# Mutating an antibody Fv against the toxin RelE

Target sequence: MKILFNKRFDKTFKKMPLKLRIKFYQQIELFQENPTNQQLNNHALSGQYFGYRSIDVSGDVRAIFKETDINTVRFMDIGTHSQLYG

Starting antibody: VH: EVKLVESGGGLVQPGGSRKLSCAASGFTFDDHIMAWVRQAPGKGPEWVAFIGHNNKLKYYADTVTGRFTISRENAKNTLYLEMSSLRSEDTAMYYCARVDEVEVPILKFAYWGQGTSVTVSS VL: DVVMTQTPLSLPVSLGDQASISCRSSQSHVYENANNNLHWYLQKPGQSPKLLIYKVSNRASGVPDRFSGSGSGTDFTLKISRVEAEDLGVYFCSQATFKSATFGGGTKLEIK

This is the structural model for those sequences.
Amino acid sequence: MKILFNKRFDKTFKKMPLKLRIKFYQQIELFQENPTNQQLNNHALSGQYFGYRSIDVSGDVRAIFKETDINTVRFMDIGTHSQLYG
Amino acid sequence: EVKLVESGGGLVQPGGSRKLSCAASGFTFDDHIMAWVRQAPGKGPEWVAFIGHNNKLKYYADTVTGRFTISRENAKNTLYLEMSSLRSEDTAMYYCARVDEVEVPILKFAYWGQGTSVTVSS
Amino acid sequence: DVVMTQTPLSLPVSLGDQASISCRSSQSHVYENANNNLHWYLQKPGQSPKLLIYKVSNRASGVPDRFSGSGSGTDFTLKISRVEAEDLGVYFCSQATFKSATFGGGTKLEIK
Repeated sequence: MKILFNKRFDKTFKKMPLKLRIKFYQQIELFQENPTNQQLNNHALSGQYFGYRSIDVSGDVRAIFKETDINTVRFMDIGTHSQLYG
Repeated sequence: EVKLVESGGGLVQPGGSRKLSCAASGFTFDDHIMAWVRQAPGKGPEWVAFIGHNNKLKYYADTVTGRFTISRENAKNTLYLEMSSLRSEDTAMYYCARVDEVEVPILKFAYWGQGTSVTVSS
Repeated sequence: DVVMTQTPLSLPVSLGDQASISCRSSQSHVYENANNNLHWYLQKPGQSPKLLIYKVSNRASGVPDRFSGSGSGTDFTLKISRVEAEDLGVYFCSQATFKSATFGGGTKLEIK
């Protein structure tokens, strides 16, 4: 599986505390091994985010991605529910 | 003026143990990923371990897994490497490094200490 | 696991020459950005390695503009336009992610 990161994701990620960035590194390793790992809570989004998926990072922090082809995903943004949906 | 000073090296017999220390100054220590990197005589560097902001998340090279433990004491700005079951292959200069993030997932070894030498010989 | 292969192992030069050092990565980058996950370090005699160039072509602070990096995919090059005595030492390429890191075996830049 190939994993891509949007420029917006990188911008947001750099502003996060190190604790949260490290949690994402853990989650992305699990994602690489098996994207259906239950610890990820990988699920499709609806409404304005139709076509995107979410994985959990820590607490209410989520990383949002889309599947760009059969074996490639692109992470679009990361943040709390209010930062992503508010 | 990031400064990293390793200590605790020396001569040790095979099967022995040793604990290395790295004193850090010139930056907010607990805001940075830290690493140990070693270099055998005449060889390229070999990454040994990464540690996150505290003692929870750690990664090790396969060559040292189960024998080495990276740890940090943020209150003292100190990084540690506990080495056990030492082998002749572990003979190297051991460097403490501050790891900086470039962009996801890219890291770099931005600052290195002077190193402390560990020699495993009978 | 990523293997970094450097050529040549030793590069004798005269001062003022151009020098070119190659690094080849074995492959298997899961992350697209990892194609750019290539750094160069210089280790002068008796010193620890120091960061020279990061992410293929970005010079670290204080690095003269006679150093340039290029490449993509698996093939990368470090060039020194005019070698000076202070440039002598061993050059290492490297890749690093939070999970692991790899260095090349080194290229020794030395006088003739």

The target is the addiction module toxin RelE from Candidatus Staskawiczbacteria. The site joins a strand, Lys2 to Phe5, with a helical surface where Phe13, Leu18, Ile22, Tyr25 and Ile28 offer nonpolar contact and Asp10, Arg21 and Glu29 carry charges.

Antibody residues are marked heavy or light and numbered sequentially along each chain; unmarked residues are the target's. All structures and binding effects here are computed predictions, with no experimental measurement behind them. Each variant is made from, and compared with, the reference: the best design so far.

## Light p.Val30Pro + light p.Ser100Thr

Q: Is predicted binding with light p.Val30Pro + light p.Ser100Thr better, worse or tied?

A: Roughly tied, so the starting antibody remains the reference. Light Pro30 keeps valine's backbone hydrogen bond to Ile3 and its contact with Gln32, but no longer rests against Ile3. Light position 100 makes no lasting contact either way. Light Lys99 gains a salt bridge to Glu33, without evident net benefit.

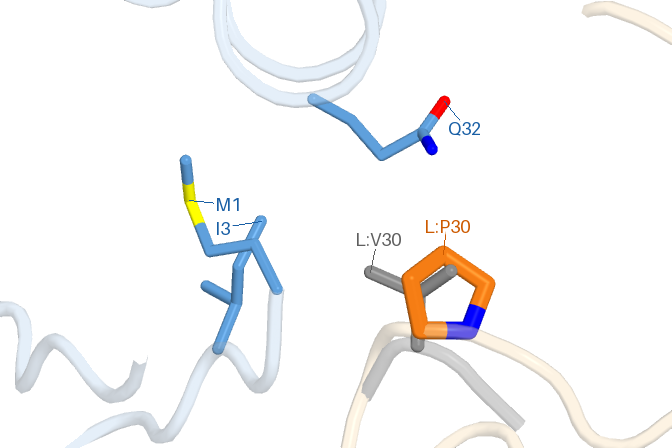
Light p.Val30Pro near Ile3 and Gln32, with the old side chain gray, the new orange and target residues blue. Here and below, any dashes link polar atoms that lie close in one sampled model; the text goes by what most predictions agree on, which may be fewer bonds.

## Heavy p.Glu101Gly + heavy p.Glu103Asn + light p.Val30Thr

Q: Does heavy p.Glu101Gly + heavy p.Glu103Asn + light p.Val30Thr compromise predicted binding?

A: Yes, severely. Heavy Gly101, having no side chain, loses glutamate's salt bridge to Arg21 and hydrogen bond to Tyr25. Light Thr30 lets go of Ile3. These losses probably outweigh heavy Asn103 replacing a like-charge encounter with a hydrogen bond to Asp10.

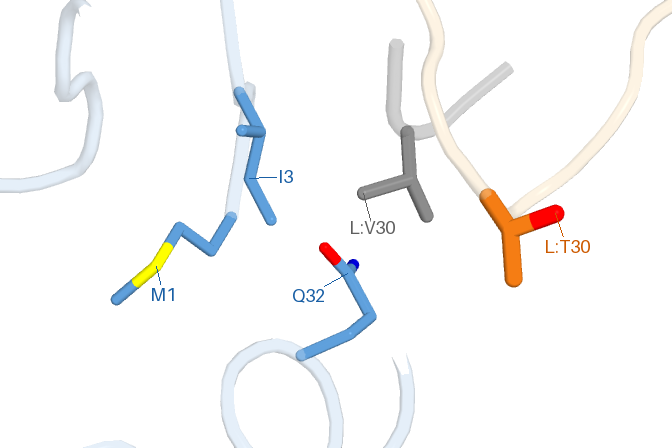
Light p.Val30Thr with Met1, Ile3 and Gln32.

## Heavy p.Asp31Asn + heavy p.Glu101Asp + light p.Tyr31Phe

Q: True or false: heavy p.Asp31Asn + heavy p.Glu101Asp + light p.Tyr31Phe loosens predicted binding.

A: False; predicted binding is tighter, and this variant becomes the reference. Where aspartate only grazes Leu18, heavy Asn31 hydrogen-bonds to its backbone and uses its own backbone to bond with Arg21. Heavy Asp101, though shorter, still holds Arg21 and Tyr25. Light Phe31 stays against Ile3, Phe5 and Ile28, trading a hydrogen bond to Gln32 for packing. Light Val30 loses its backbone bond to Ile3. No single mutation can claim the gain.

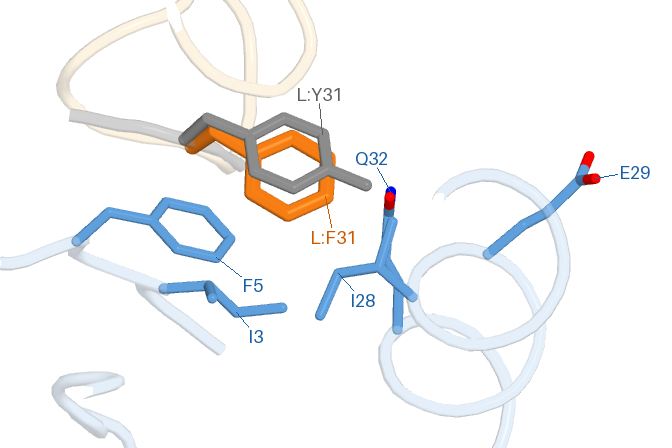
Light p.Tyr31Phe among Ile3, Phe5, Ile28 and Gln32.

## Heavy p.Asp101Phe + heavy p.Leu107Phe + light p.Phe31Tyr

Q: Better, worse or tie: what is predicted for heavy p.Asp101Phe + heavy p.Leu107Phe + light p.Phe31Tyr?

A: Far worse. Heavy Phe101 leaves Arg21 and Tyr25 for Phe13 and Lys14. Light Tyr31 regains the Gln32 hydrogen bond but loses Phe5 and Ile28. Heavy Phe107 meets Tyr25 more fully than leucine does, apparently too little to offset the missing salt bridge and packing.

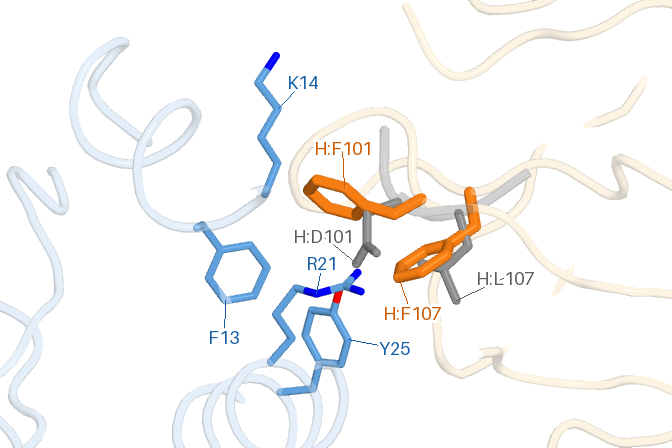
Heavy p.Asp101Phe + heavy p.Leu107Phe with Phe13, Lys14, Arg21 and Tyr25.

## Heavy p.Ile33Asp + heavy p.His53Met + light p.Phe31Lys

Q: Is heavy p.Ile33Asp + heavy p.His53Met + light p.Phe31Lys expected to compromise binding?

A: Yes, greatly. The antibody cannot be placed reliably, so its new contacts are unknown. In the reference, heavy Ile33 and heavy His53 lie against Leu18, while light Phe31 covers Ile3, Phe5 and Ile28. Bringing charges to these nonpolar patches is a plausible cause.

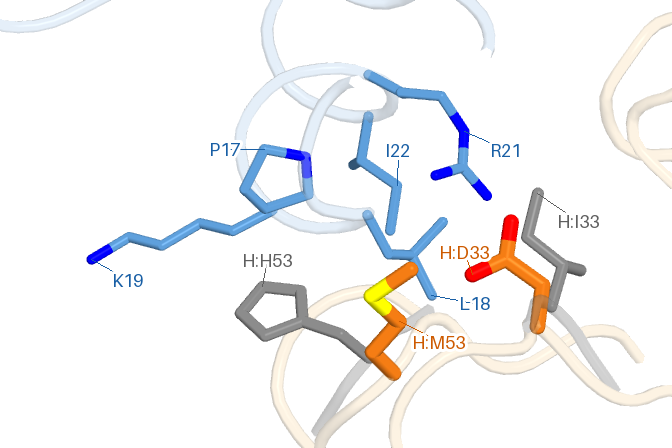
Heavy p.His53Met + heavy p.Ile33Asp, overlaid on the reference pose near Leu18, Lys19 and Ile22.

## Heavy p.Asn31Trp + heavy p.His53Trp + heavy p.Glu103Tyr

Q: True or false: heavy p.Asn31Trp + heavy p.His53Trp + heavy p.Glu103Tyr weakens modelled binding.

A: True, modelled binding weakens. Heavy Trp31 reaches Lys15, Met16 and Pro17 but gives up the hydrogen bond to Leu18. Heavy Trp53 keeps histidine's partners, and heavy Tyr103 moves from Asp10 to Phe5, bonding to its backbone. The added aromatic surface seems not to repay what is lost.

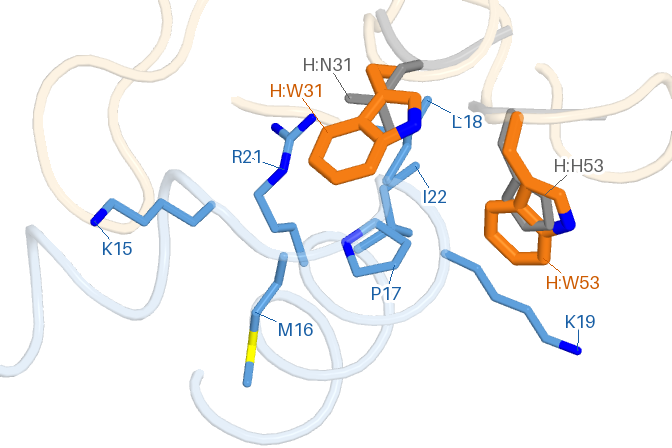
Heavy p.Asn31Trp + heavy p.His53Trp beside Lys15 through Lys19, Arg21 and Ile22.

## Heavy p.Asp30Ser + heavy p.Val104Ser + light p.Phe98Thr

Q: Is heavy p.Asp30Ser + heavy p.Val104Ser + light p.Phe98Thr predicted to be better, worse or tied?

A: Much worse, with no trustworthy model of the complex. In the reference, heavy Val104 nestles among Phe5, Phe13 and Phe24, light Phe98 covers Ile22 and Tyr25, and heavy Asp30 only skims Leu18. Small polar replacements probably leave the hydrophobic patches poorly covered.

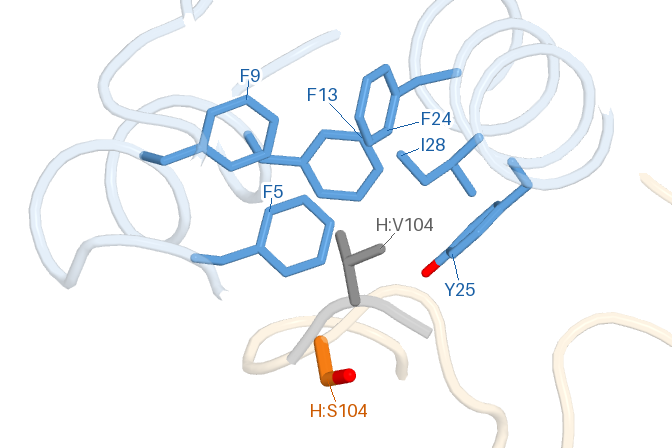
Heavy p.Val104Ser, overlaid on the reference pose among Phe5, Phe13 and Phe24.

## Heavy p.Val102Ala + heavy p.Val104Leu + light p.Asn33His

Q: Does heavy p.Val102Ala + heavy p.Val104Leu + light p.Asn33His compromise computed binding?

A: Yes, by a wide margin. In the reference, heavy Val102 bonds to Lys14 through its backbone, and light Asn33 hardly reaches Phe5 and Asp10. Heavy Leu104 might fit valine's aromatic pocket awkwardly, but the variant's placement is too uncertain for contacts to explain the result.

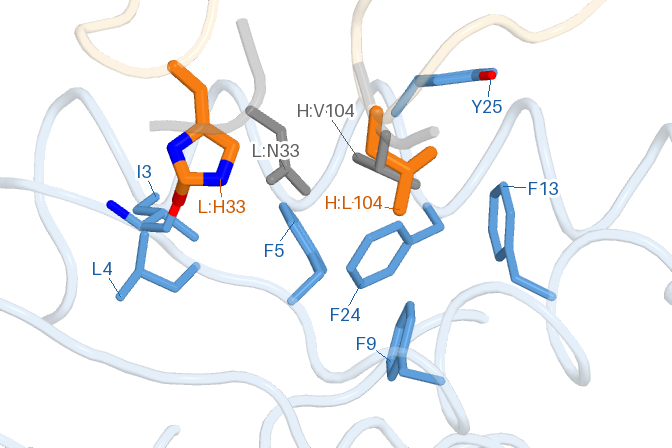
Heavy p.Val104Leu + light p.Asn33His with Ile3, Phe5, Phe13 and Phe24.

## Heavy p.Leu57Ile + heavy p.Glu103Leu

Q: True or false: heavy p.Leu57Ile + heavy p.Glu103Leu is predicted to bind less tightly than the reference.

A: False; it is predicted to bind more tightly, and both mutations join the reference. Heavy Ile57 shifts from Gln26 to Ile22. Heavy Leu103 still touches Asp10 without glutamate's negative charge, plausibly relieving repulsion, though neither mutation is tested alone. Light Val30 recovers its backbone bond to Ile3 and light Glu32 gains a salt bridge to Lys2, while heavy Val102 releases Lys14.

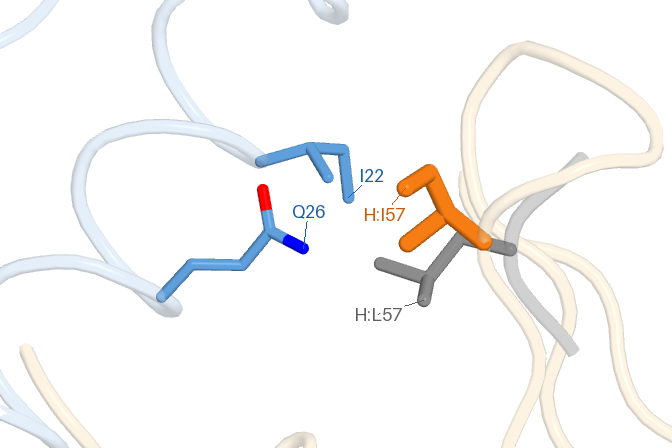
Heavy p.Leu57Ile with Ile22 and Gln26.

## Heavy p.Tyr59Trp + heavy p.Leu107Phe

Q: Which prediction fits heavy p.Tyr59Trp + heavy p.Leu107Phe: better, worse or tie?

A: Worse. Where tyrosine merely brushes Gln26, heavy Trp59 leans on Tyr25 and hydrogen-bonds to Glu29. Heavy Phe107, like leucine, meets Tyr25. However, heavy Asn31 loses its bonds to Leu18 and Arg21, suggesting that the larger rings disturb the fit elsewhere.

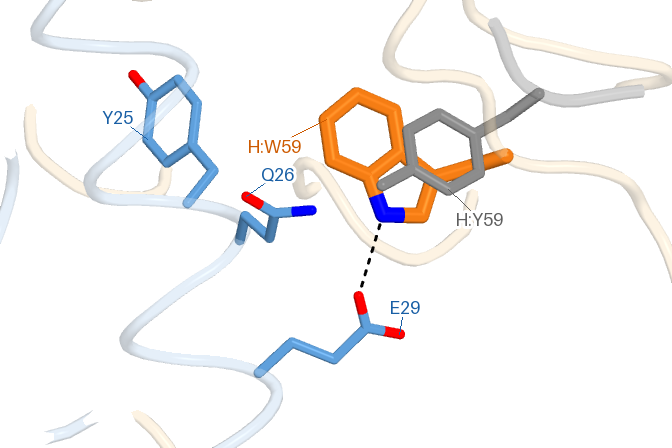
Heavy p.Tyr59Trp beside Tyr25, Gln26 and Glu29.

## Heavy p.Asp30Met + heavy p.Val104Leu + light p.Phe31Trp

Q: Does heavy p.Asp30Met + heavy p.Val104Leu + light p.Phe31Trp impair predicted binding?

A: Yes, sharply. Heavy position 30 stays peripheral, and heavy Leu104 adds Phe9 to valine's aromatic partners. Light Trp31, however, loses all of phenylalanine's steady contacts, perhaps because it is too bulky for that patch. Heavy Asn31 also loses its bond to Leu18.

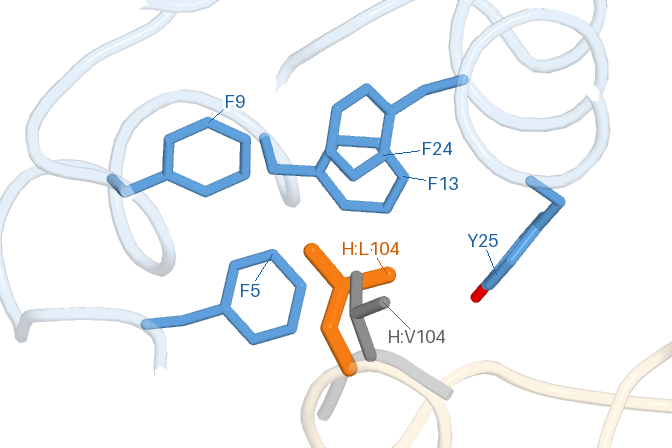
Heavy p.Val104Leu among Phe5, Phe9, Phe13, Phe24 and Tyr25.

## Heavy p.Asn31Gln + heavy p.Leu103Arg + light p.Phe31Leu

Q: True or false: heavy p.Asn31Gln + heavy p.Leu103Arg + light p.Phe31Leu weakens computed binding.

A: True, and the predicted loss is large. Heavy Gln31, one carbon longer, misses asparagine's hydrogen bonds. Light Leu31 keeps Ile3 and Ile28 and adds Tyr25, but drops Phe5 and Gln32. Heavy Arg103 forms a salt bridge with Asp10 and bonds to the Phe5 backbone, evidently without compensating.

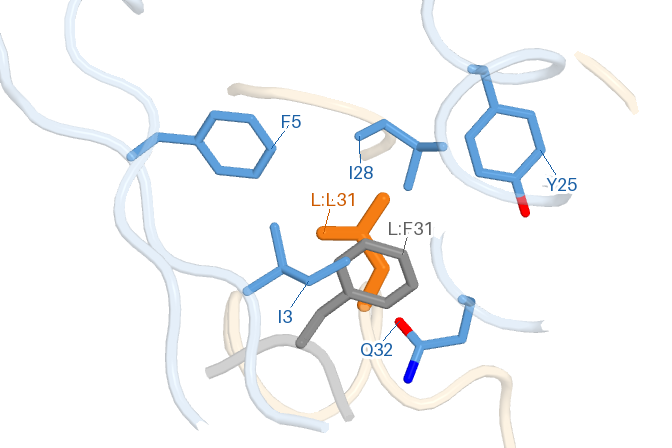
Light p.Phe31Leu with Ile3, Phe5, Tyr25, Ile28 and Gln32.

## Light p.Val30Thr + light p.Phe31Lys

Q: Is modelled binding with light p.Val30Thr + light p.Phe31Lys better, worse or tied?

A: Far worse. Light Thr30 loses Ile3, light Lys31 retains only Gln32, and light Glu32 parts from Lys2, Ile3 and Leu4. The loop appears to peel off the target strand, plausibly because polar and charged side chains suit its nonpolar face poorly.

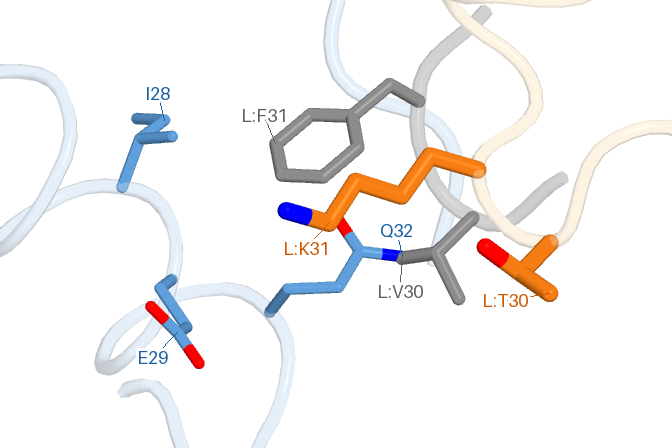
Light p.Phe31Lys + light p.Val30Thr near Ile28, Glu29 and Gln32, with the reference overlaid on the variant's pose.

## Heavy p.Asp101Leu + light p.Val30Leu + light p.Phe31Tyr

Q: Does heavy p.Asp101Leu + light p.Val30Leu + light p.Phe31Tyr compromise expected binding?

A: Yes, badly, and no dependable bound arrangement emerges. Heavy Leu101 cannot supply aspartate's salt bridge to Arg21 or hydrogen bond to Tyr25, a likely contributor. Both light mutations also enlarge residues that sit against Ile3 in the reference.

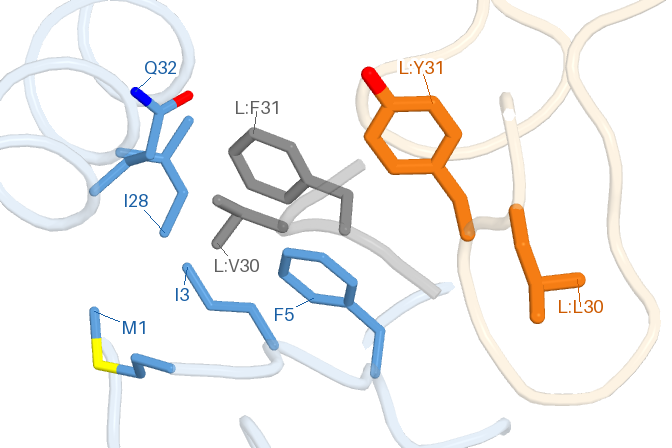
Light p.Phe31Tyr + light p.Val30Leu, overlaid on the reference pose near Ile3, Phe5 and Gln32.

## Light p.Phe31His + light p.Phe98Leu

Q: True or false: light p.Phe31His + light p.Phe98Leu loosens predicted binding.

A: True; predicted binding is much weaker. The more polar light His31 hydrogen-bonds to Gln32 but leaves Ile3, Phe5 and Ile28. Light Leu98 scarcely reaches Ile22 and Tyr25, which phenylalanine covers. Neighboring bonds to Lys2 and Ile3 vanish too, suggesting that the rings help seat the light chain.

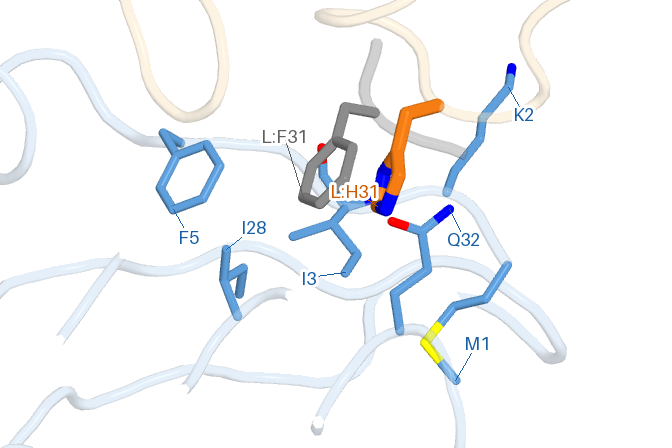
Light p.Phe31His with Ile3, Phe5, Ile28 and Gln32.

## The resulting design and what RelE asks of a binder

The best design carries heavy p.Asp31Asn + heavy p.Leu57Ile + heavy p.Glu101Asp + heavy p.Glu103Leu + light p.Tyr31Phe, and is predicted to bind far better than the starting antibody.

Final sequence: VH: EVKLVESGGGLVQPGGSRKLSCAASGFTFDNHIMAWVRQAPGKGPEWVAFIGHNNKIKYYADTVTGRFTISRENAKNTLYLEMSSLRSEDTAMYYCARVDDVLVPILKFAYWGQGTSVTVSS VL: DVVMTQTPLSLPVSLGDQASISCRSSQSHVFENANNNLHWYLQKPGQSPKLLIYKVSNRASGVPDRFSGSGSGTDFTLKISRVEAEDLGVYFCSQATFKSATFGGGTKLEIK

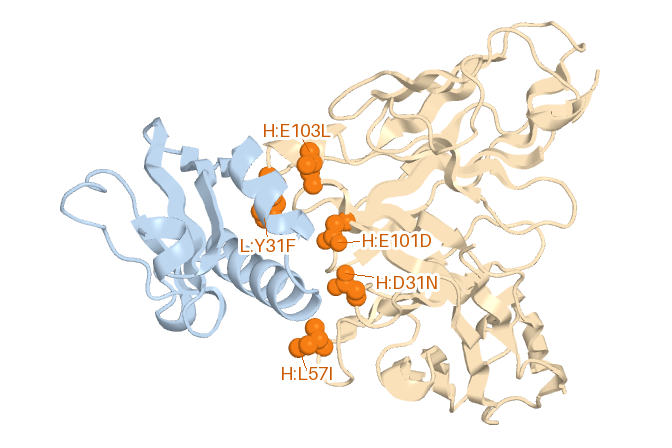
The whole final complex, with the target pale blue, the antibody pale orange and side chains that differ from the start as orange spheres.

Because mutations always come in groups, preferences at individual positions are inferred. The predictions favor a closely fitted hydrophobic center: light Phe31 against Ile3, Phe5 and Ile28, compact heavy Val104 among the target's aromatic rings, and light Phe98 over Ile22 and Tyr25. Heavy Ile33, heavy His53 and heavy Ile57 cover the helix around Leu18 and Ile22.

Around that center, they favor an acid at heavy 101 for Arg21 and Tyr25, asparagine's short amide at heavy 31, and uncharged leucine at heavy 103 beside Asp10. Light Val30 and light Glu32 pair with the target strand through their backbones.

The predictions argue against removing the heavy 101 acid, putting charged or small polar residues on the hydrophobic patches, and enlarging side chains that already fit, since new contacts often arrive at the expense of established ones.